Editing a minibinder against a DUF3489 domain

The starting design is a 73-residue minibinder that lays two helices against its target, a DUF3489 domain-containing protein from Flavobacteriaceae. Every structure here is computed, and every verdict on binding is drawn from those predictions, with nothing measured.

Target sequence: MRPEKKKVELSEDEKLILSLLAAHNNSMEINILKSKTELSGKKWDTAMKGLAKQNLTCVIIDGDRKVVEVKN

Starting design: SNNYISEEEEKLAEEIIDFFIENLDKFKGEKFRGKPFGELVTSLILAMKKRDAKEFKKLLPELKKIYDEAKNQ

The two are predicted to dock like this:
């Protein structure tokens, strides 16, 4: 086992999502976030799955809202 | 003309973006001239994705200034 990877291997779409979250105190309602990325549904899904798989984001249910938060 | 994003400019932009991403906690809520730093980075990434050279060349010097200041602290 010799992982050479760093977090900098994030896709461009993943970096976009993280930078938007950082601009809003590491938290944003999911529909607002998606709209601000201007990503297609497929690119959005791929990027969100990648961030979740890397444990960089999570989705929190807050009443009838879904909020994306940066983990840690 | 200024309708072209050079390889050197793209490399610098990626360096700045990666620095920001590696230091998210440091830049959480930080502002530059009234705008959150994350908003400026977001705008740079969008300009690169759209190949909007005018917007890119407007943003890059501002982000470079923040980047240089942050590296010295």
């Amino acid at each position: 086992m010799r992982p050479e990877k760093k977090k900098v291997e994030l896709s461009e779409d993943e970096k976009l999502i993280l930078s938007l979250l950082a601009a809003h105190n590491n938290s944003m309602e999911i529909n607002i976030l998606k709209s601000k990325t201007e990503l297609s549904g497929k690119k959005w899904d791929t990027a969100m799955k990648g961030l979740a798989k890397q444990n960089l984001t999570c989705v929190i249910i807050d009443g009838d809202r879904k909020v994306v938060e940066v983990k840690n | 003309s200024n309708n072209y994003i050079s390889e050197e400019e793209e490399k610098l932009a990626e360096e700045i973006i990666d620095f920001f991403i590696e230091n998210l906690d440091k830049f959480k809520g930080e502002k530059f001239r009234g705008k959150p730093f994350g908003e400026l980075v977001t705008s740079l990434i969008l300009a690169m994705k759209k190949r909007d050279a005018k917007e890119f060349k407007k943003l890059l010097p501002e982000l470079k200034k923040i980047y240089d200041e942050a590296k010295n602290q």

The binder sits mainly along the target helix running from Glu12 to Ala23. Its first helix packs against target Lys15, Leu18, Ser19 and Ala22, while its second covers target Leu16, Ser19 and Leu20 and reaches acidic residues nearby. Each round edits the working design, the best so far, and is judged against it.

Round 1. Binder Glu39, in the second helix, only grazes target Ala23. What does Glu39→Ala do?

Result: The variant performs about the same in silico and is not kept. Alanine grazes the same residue, and binder Ile21 picks up contact with target Lys7. The glutamate seems to contribute little.

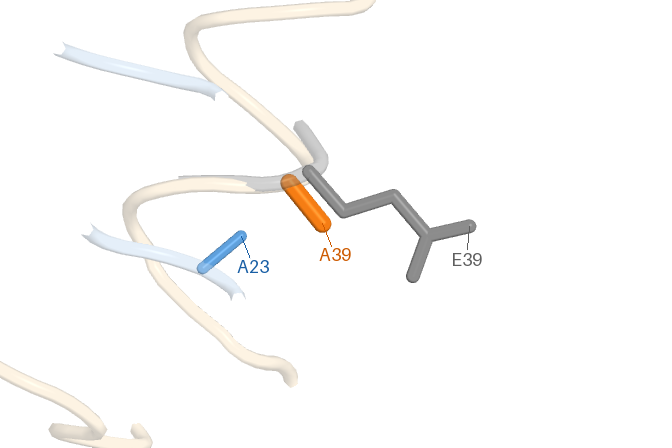
Glu39→Ala beside target Ala23, with the old side chain gray, the new one orange and target residues blue. The close-ups each come from a single predicted structure, whose polar contacts are dashed; only those that persist from model to model count as bonds in the text.

Round 2. Binder Asp18 forms a salt bridge with target Lys15, Glu22 has no steady partner, and Thr42 hydrogen-bonds to target Ser19 and the backbone of Leu20, against which it also packs. How does Asp18→Ile + Glu22→Gln + Thr42→Met fare?

Result: It underperforms badly in silico and is dropped. The binder can no longer be placed with confidence. Losing the salt bridge or swapping a small hydroxyl-bearing residue for a long nonpolar one could be responsible, but the edits cannot be separated.

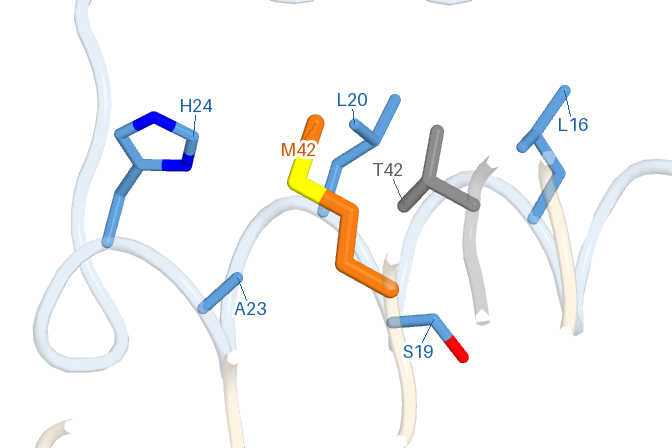
Thr42→Met with target Leu16, Ser19, Leu20, Ala23 and His24.

Round 3. Binder Leu24 rests on target Leu18, Ile45 lies against target Lys15 and Leu16, and Met48 brushes target Glu12. What follows from Leu24→Phe + Ile45→Val + Met48→Gln?

Result: This set also underperforms by a wide margin in silico and is discarded. No reliable binding arrangement emerges. A bulkier ring at 24 or a shorter side chain at 45 might spoil the fit, though no single edit can be blamed.

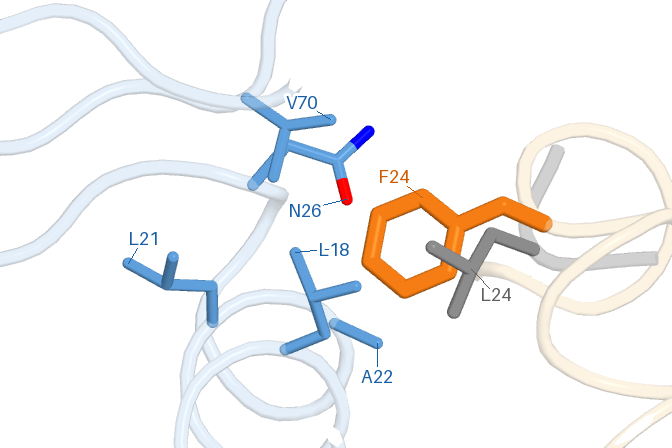
Leu24→Phe with target Leu18, Leu21, Ala22, Asn26 and Val70.

Round 4. Binder Gly29, at the end of the first helix, makes slight contact with target Ala22. Does Gly29→Gln matter?

Result: Performance in silico is essentially unchanged, so glycine stays. Glutamine merely skims target Asn25, suggesting that this position is peripheral.

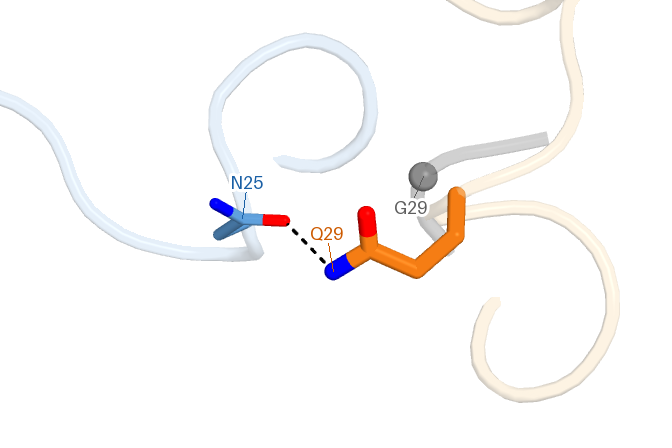
Gly29→Gln near target Asn25.

Round 5. Binder Leu46, in the second helix, packs against target Leu16. What happens with Leu46→Lys?

Result: The variant outperforms in silico and becomes the working design. Lysine keeps the Leu16 contact while adding a salt bridge to target Glu38 and a hydrogen bond to the backbone of target Lys36. Its hydrocarbon stem probably stands in for leucine, leaving the charged tip to reach polar partners. Binder Lys28 also settles against target Asn25.

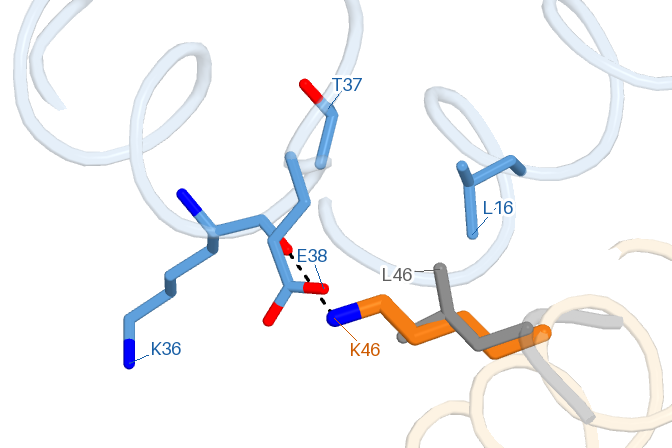
Leu46→Lys with target Leu16, Lys36, Thr37 and Glu38.

Round 6. Binder Ile21, in the first helix, touches target Lys15 and Leu18. How does Ile21→Val compare?

Result: The two are about level in silico, and isoleucine remains. The shorter valine holds Lys15 but loses Leu18, a contact that this position can apparently spare.

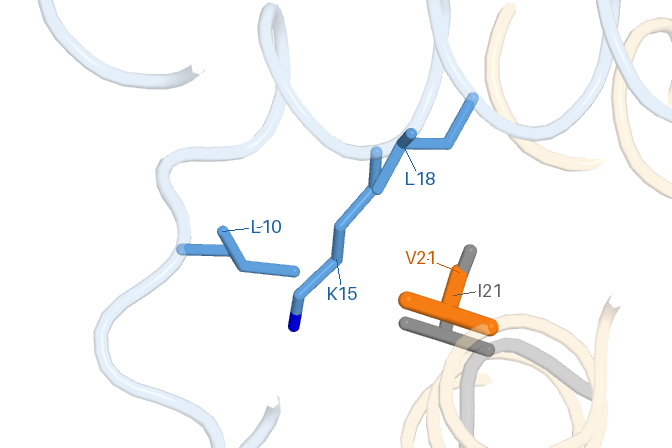
Ile21→Val with target Leu10, Lys15 and Leu18.

Round 7. Binder Ile45 now packs against target Glu12, Lys15 and Leu16. What is the effect of Ile45→Leu?

Result: Leucine underperforms in silico and is not adopted. It retains Lys15 and Leu16 but loses Glu12, and binder Lys49 also loses its packing and salt bridge with that glutamate. The two isomers differ in where they branch, so shape probably matters here as well as hydrophobicity.

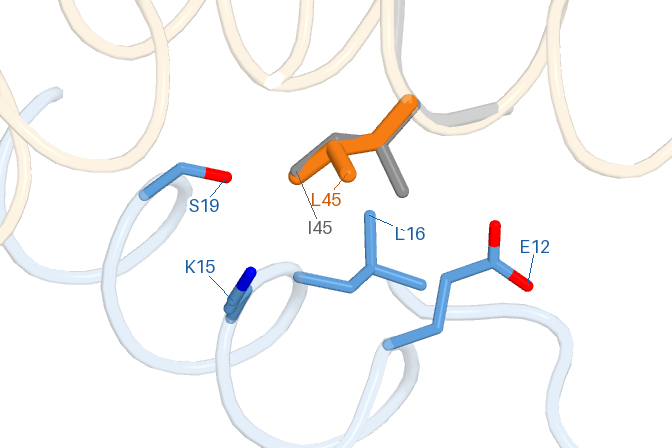
Ile45→Leu with target Glu12, Lys15, Leu16 and Ser19.

Round 8. Along the binder's first helix, Ile17 contacts target Lys15, Glu22 lies against target Lys6 and Lys7, and Leu24 meets target Leu18. What comes of Ile17→Leu + Glu22→Lys + Leu24→Met?

Result: In silico the trio underperforms heavily, and it is set aside. Met24 spreads over target Leu18, Ala22 and Val70, but Leu17 has no steady partner and Lys22 keeps only Lys7. Binder Asp18 and Ile21 let go of target Lys15, and the bridge from binder Lys49 to target Glu12 breaks. A loosened hold on Lys15, or positive charge placed beside the target's lysines, may explain the decline; neither is tested alone.

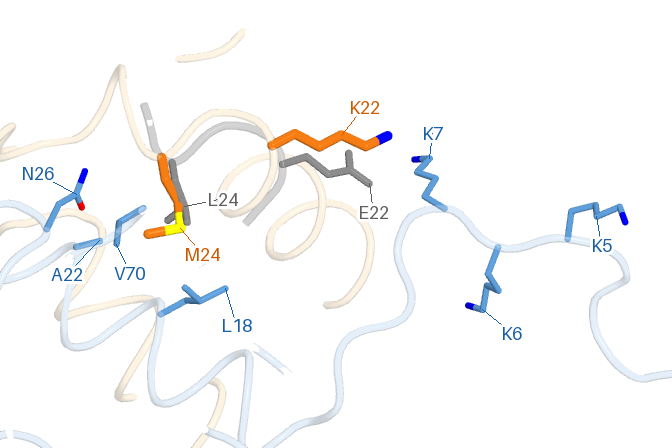
Leu24→Met and Glu22→Lys with target Lys6, Lys7, Leu18, Ala22 and Val70.

Round 9. Binder Lys49, in the second helix, forms salt bridges with target Glu12 and Asp13, though it also sits near the like charge of target Lys43. Where does Lys49→Asn lead?

Result: This single edit underperforms severely in silico, so lysine stays. Short, neutral asparagine makes no lasting contact with the target. Attraction to the acidic pair apparently far outweighs any repulsion from Lys43.

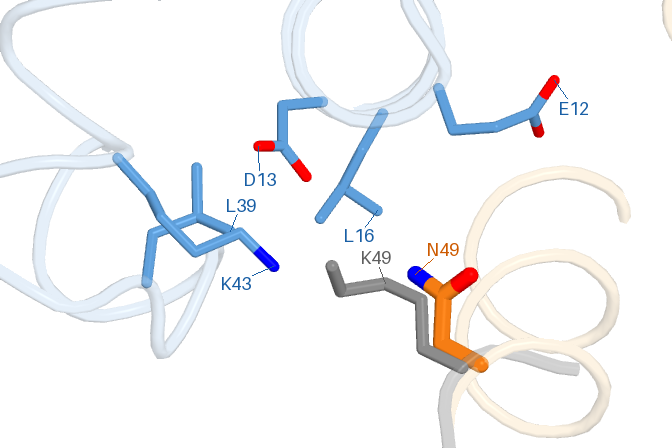
Lys49→Asn with target Glu12, Asp13, Leu16, Leu39 and Lys43.

Round 10. Binder Asp25, in the first helix, has no consistent contact with the target. What does Asp25→Gln bring?

Result: Glutamine outperforms aspartate in silico and is carried forward. It hydrogen-bonds to target Asn26 and packs against target Asn72. Its extra length, and an amide that can donate as well as accept hydrogen bonds, probably suit these polar loops. Elsewhere, binder Thr42 gains a bond to the backbone of target Ser19 and Lys49 meets target Leu16, while Ile17 slips off target Lys15.

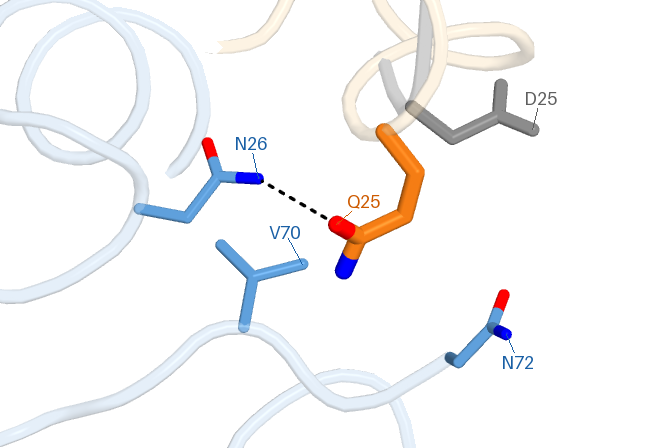
Asp25→Gln with target Asn26, Val70 and Asn72.

Round 11. Binder Gly29 lightly touches target Asn25, Lys35 has no regular partner, and Pro36 rests on target Ala23. How does Gly29→Glu + Lys35→Met + Pro36→Lys perform?

Result: The combination outperforms in silico, and all three edits enter the working design. Met35 packs against target Ala23 and Asn25, while binder Glu29 and Lys36 make no steady contact. Binder Ile17 regains target Lys15 and Ile45 meets target Glu12. In exchange, binder Leu24 leaves target Val70, Gln25 loses its bond to target Asn26, and Lys28 leaves target Asn25. Methionine's flexible nonpolar chain may help, but the credit belongs to the set.

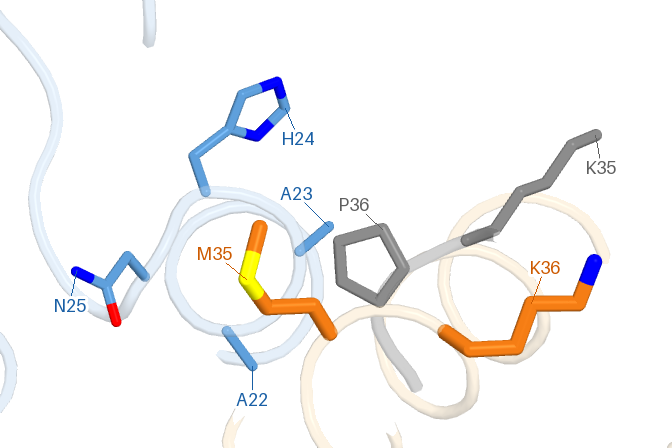
Lys35→Met and Pro36→Lys with target Ala22, Ala23, His24 and Asn25, the old binder laid onto the new pose.

Round 12. The ring of binder Phe20, in the first helix, lies over target Ser19 and Ala22. What changes with Phe20→Ile?

Result: The variant roughly ties in silico and is not taken up. Isoleucine just reaches Ala22, and binder Ile45 loses target Glu12. However, binder Leu24 gains contacts with target Asn26 and Val70, and Lys28 with target Asn25, which may compensate.

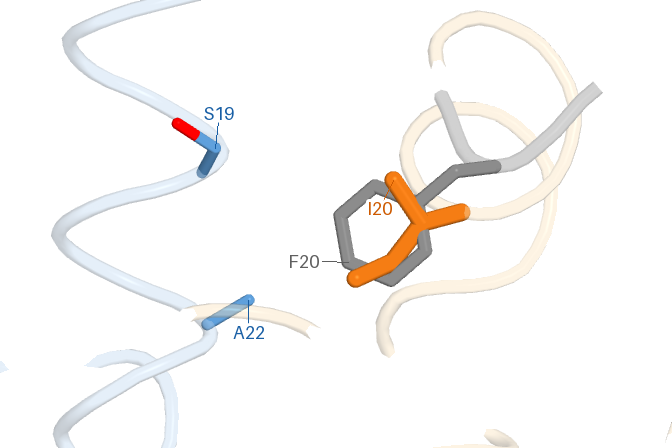
Phe20→Ile with target Ser19 and Ala22.

Round 13. Binder Leu24 still packs against target Leu18. How does Leu24→Ile turn out?

Result: There is no real difference in silico, and leucine is retained. Isoleucine touches target Ala22 and Val70 as well as Leu18. Either isomer seems to suit this nonpolar patch, and wider contact does not guarantee a gain.

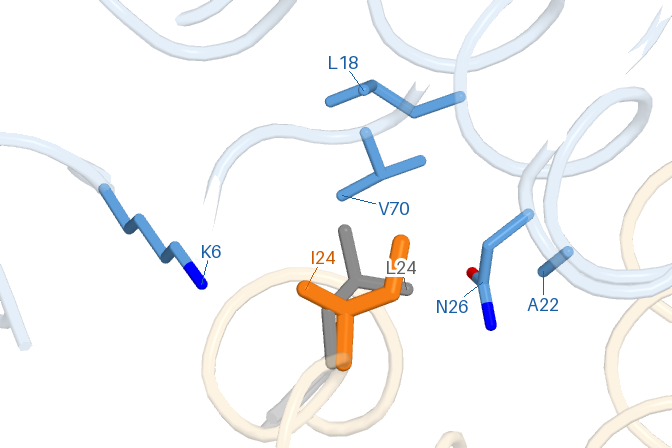
Leu24→Ile with target Leu18, Ala22, Asn26 and Val70.

Round 14. Binder Met35, early in the second helix, lies against target Ala23 and Asn25. Does Met35→Ile shift anything?

Result: It performs on a par in silico, so methionine stays. Isoleucine keeps Ala23 and gives up Asn25, while binder Glu39 also comes to rest on Ala23. Covering that alanine may be enough here.

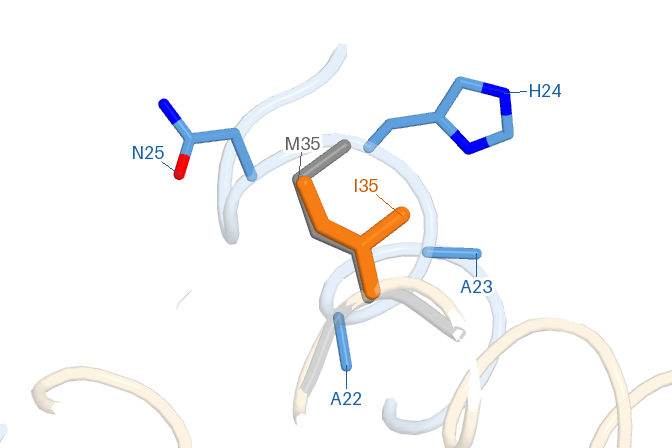
Met35→Ile with target Ala22, Ala23, His24 and Asn25.

Round 15. Binder Gly38, in the second helix, makes faint contact with target Ser19, Ala22 and Ala23. What does Gly38→Asp do?

Result: Aspartate underperforms sharply in silico and is rejected. It packs against Ala22 and Ala23, but binder Leu24 loses target Leu18, and Met35 loses target Ala23 and Asn25. Glycine probably lets the helices approach closely, whereas aspartate adds bulk and a charge that alanines cannot satisfy.

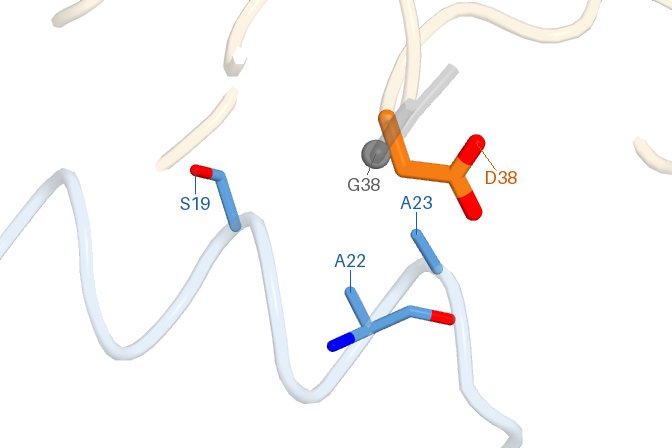
Gly38→Asp with target Ser19, Ala22 and Ala23.

Round 16. Binder Asp18, in the first helix, pairs its charge with target Lys15. What is the outcome of Asp18→Asn?

Result: The variant holds even in silico, and aspartate remains. A hydrogen bond to Lys15 replaces the salt bridge, so a neutral polar partner appears sufficient. This hints that losing the charge alone does not account for round 2.

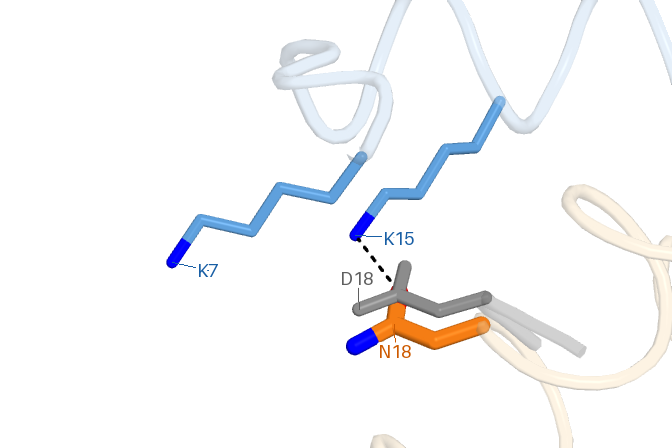
Asp18→Asn with target Lys7 and Lys15.

Round 17. Binder Glu22, in the first helix, now leans on target Val8. How does Glu22→Asp fare?

Result: Little changes in silico, and glutamate is kept. The shorter aspartate preserves the charge but has no stable contact, suggesting that touching Val8 adds little.

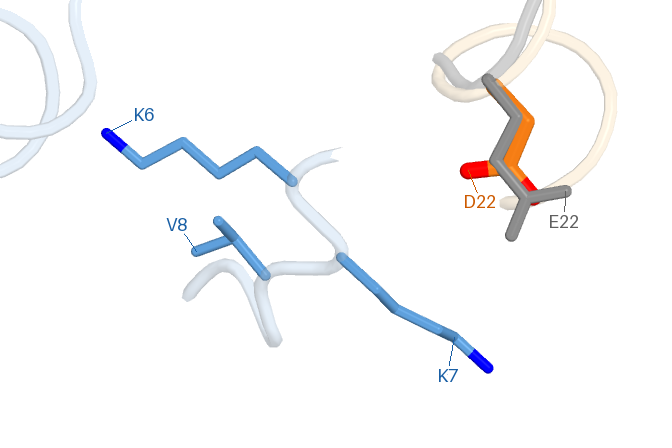
Glu22→Asp with target Lys6, Lys7 and Val8.

Round 18. Binder Lys31, at the start of the second helix, packs against target Asn25. What follows from Lys31→Arg?

Result: Arginine matches lysine closely in silico and is not carried forward. It makes the same contact, so either long, basic side chain seems to serve.

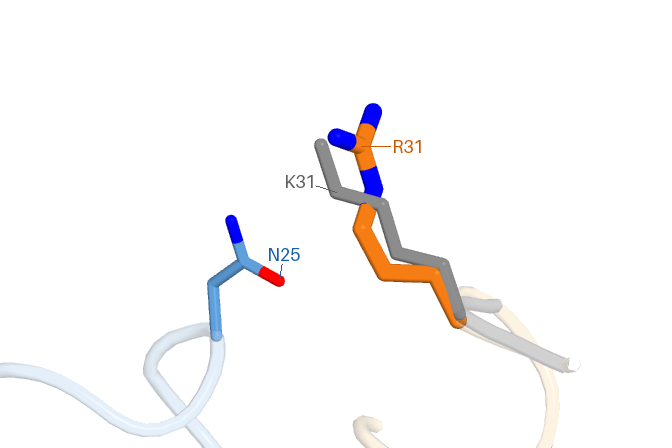
Lys31→Arg beside target Asn25.

The best design overall is the one from round 11, carrying Asp25→Gln + Gly29→Glu + Lys35→Met + Pro36→Lys + Leu46→Lys. It far outperforms the starting design in silico, and its interface is predicted with confidence.

Final design: SNNYISEEEEKLAEEIIDFFIENLQKFKEEKFRGMKFGELVTSLIKAMKKRDAKEFKKLLPELKKIYDEAKNQ

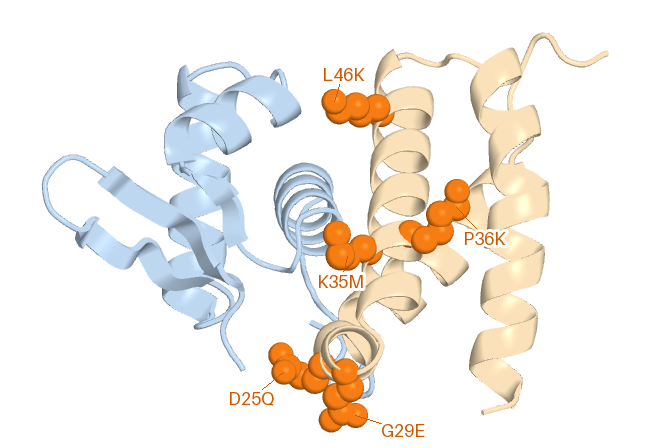
The whole final complex, with the target pale blue, the binder pale orange and side chains that differ from the start as orange spheres.

For this target, the predictions favor nonpolar packing along the Glu12 to Ala23 helix, bordered by long polar side chains. On the binder, they favor lysine at 49 for target Glu12 and Asp13, and lysine at 46 to cover target Leu16 and reach Glu38. Binder position 45 prefers isoleucine to leucine, and 38 does far better as glycine than aspartate. Glutamine suits binder position 25, ending up against target Asn72 and the backbone of Lys71. Binder Thr42 bonds to target Ser19 and Leu20, though it is never edited alone.

Other binder positions allow some choice in the models: aspartate or asparagine at 18 for target Lys15, and nonpolar residues at 20 (Phe or Ile), 21 (Ile or Val), 24 (Leu or Ile) and 35 (Met or Ile). The predictions argue against a short, neutral residue at binder position 49, charged bulk at 38, altered branching at 45, and combinations that loosen the hold on target Lys15 and Glu12.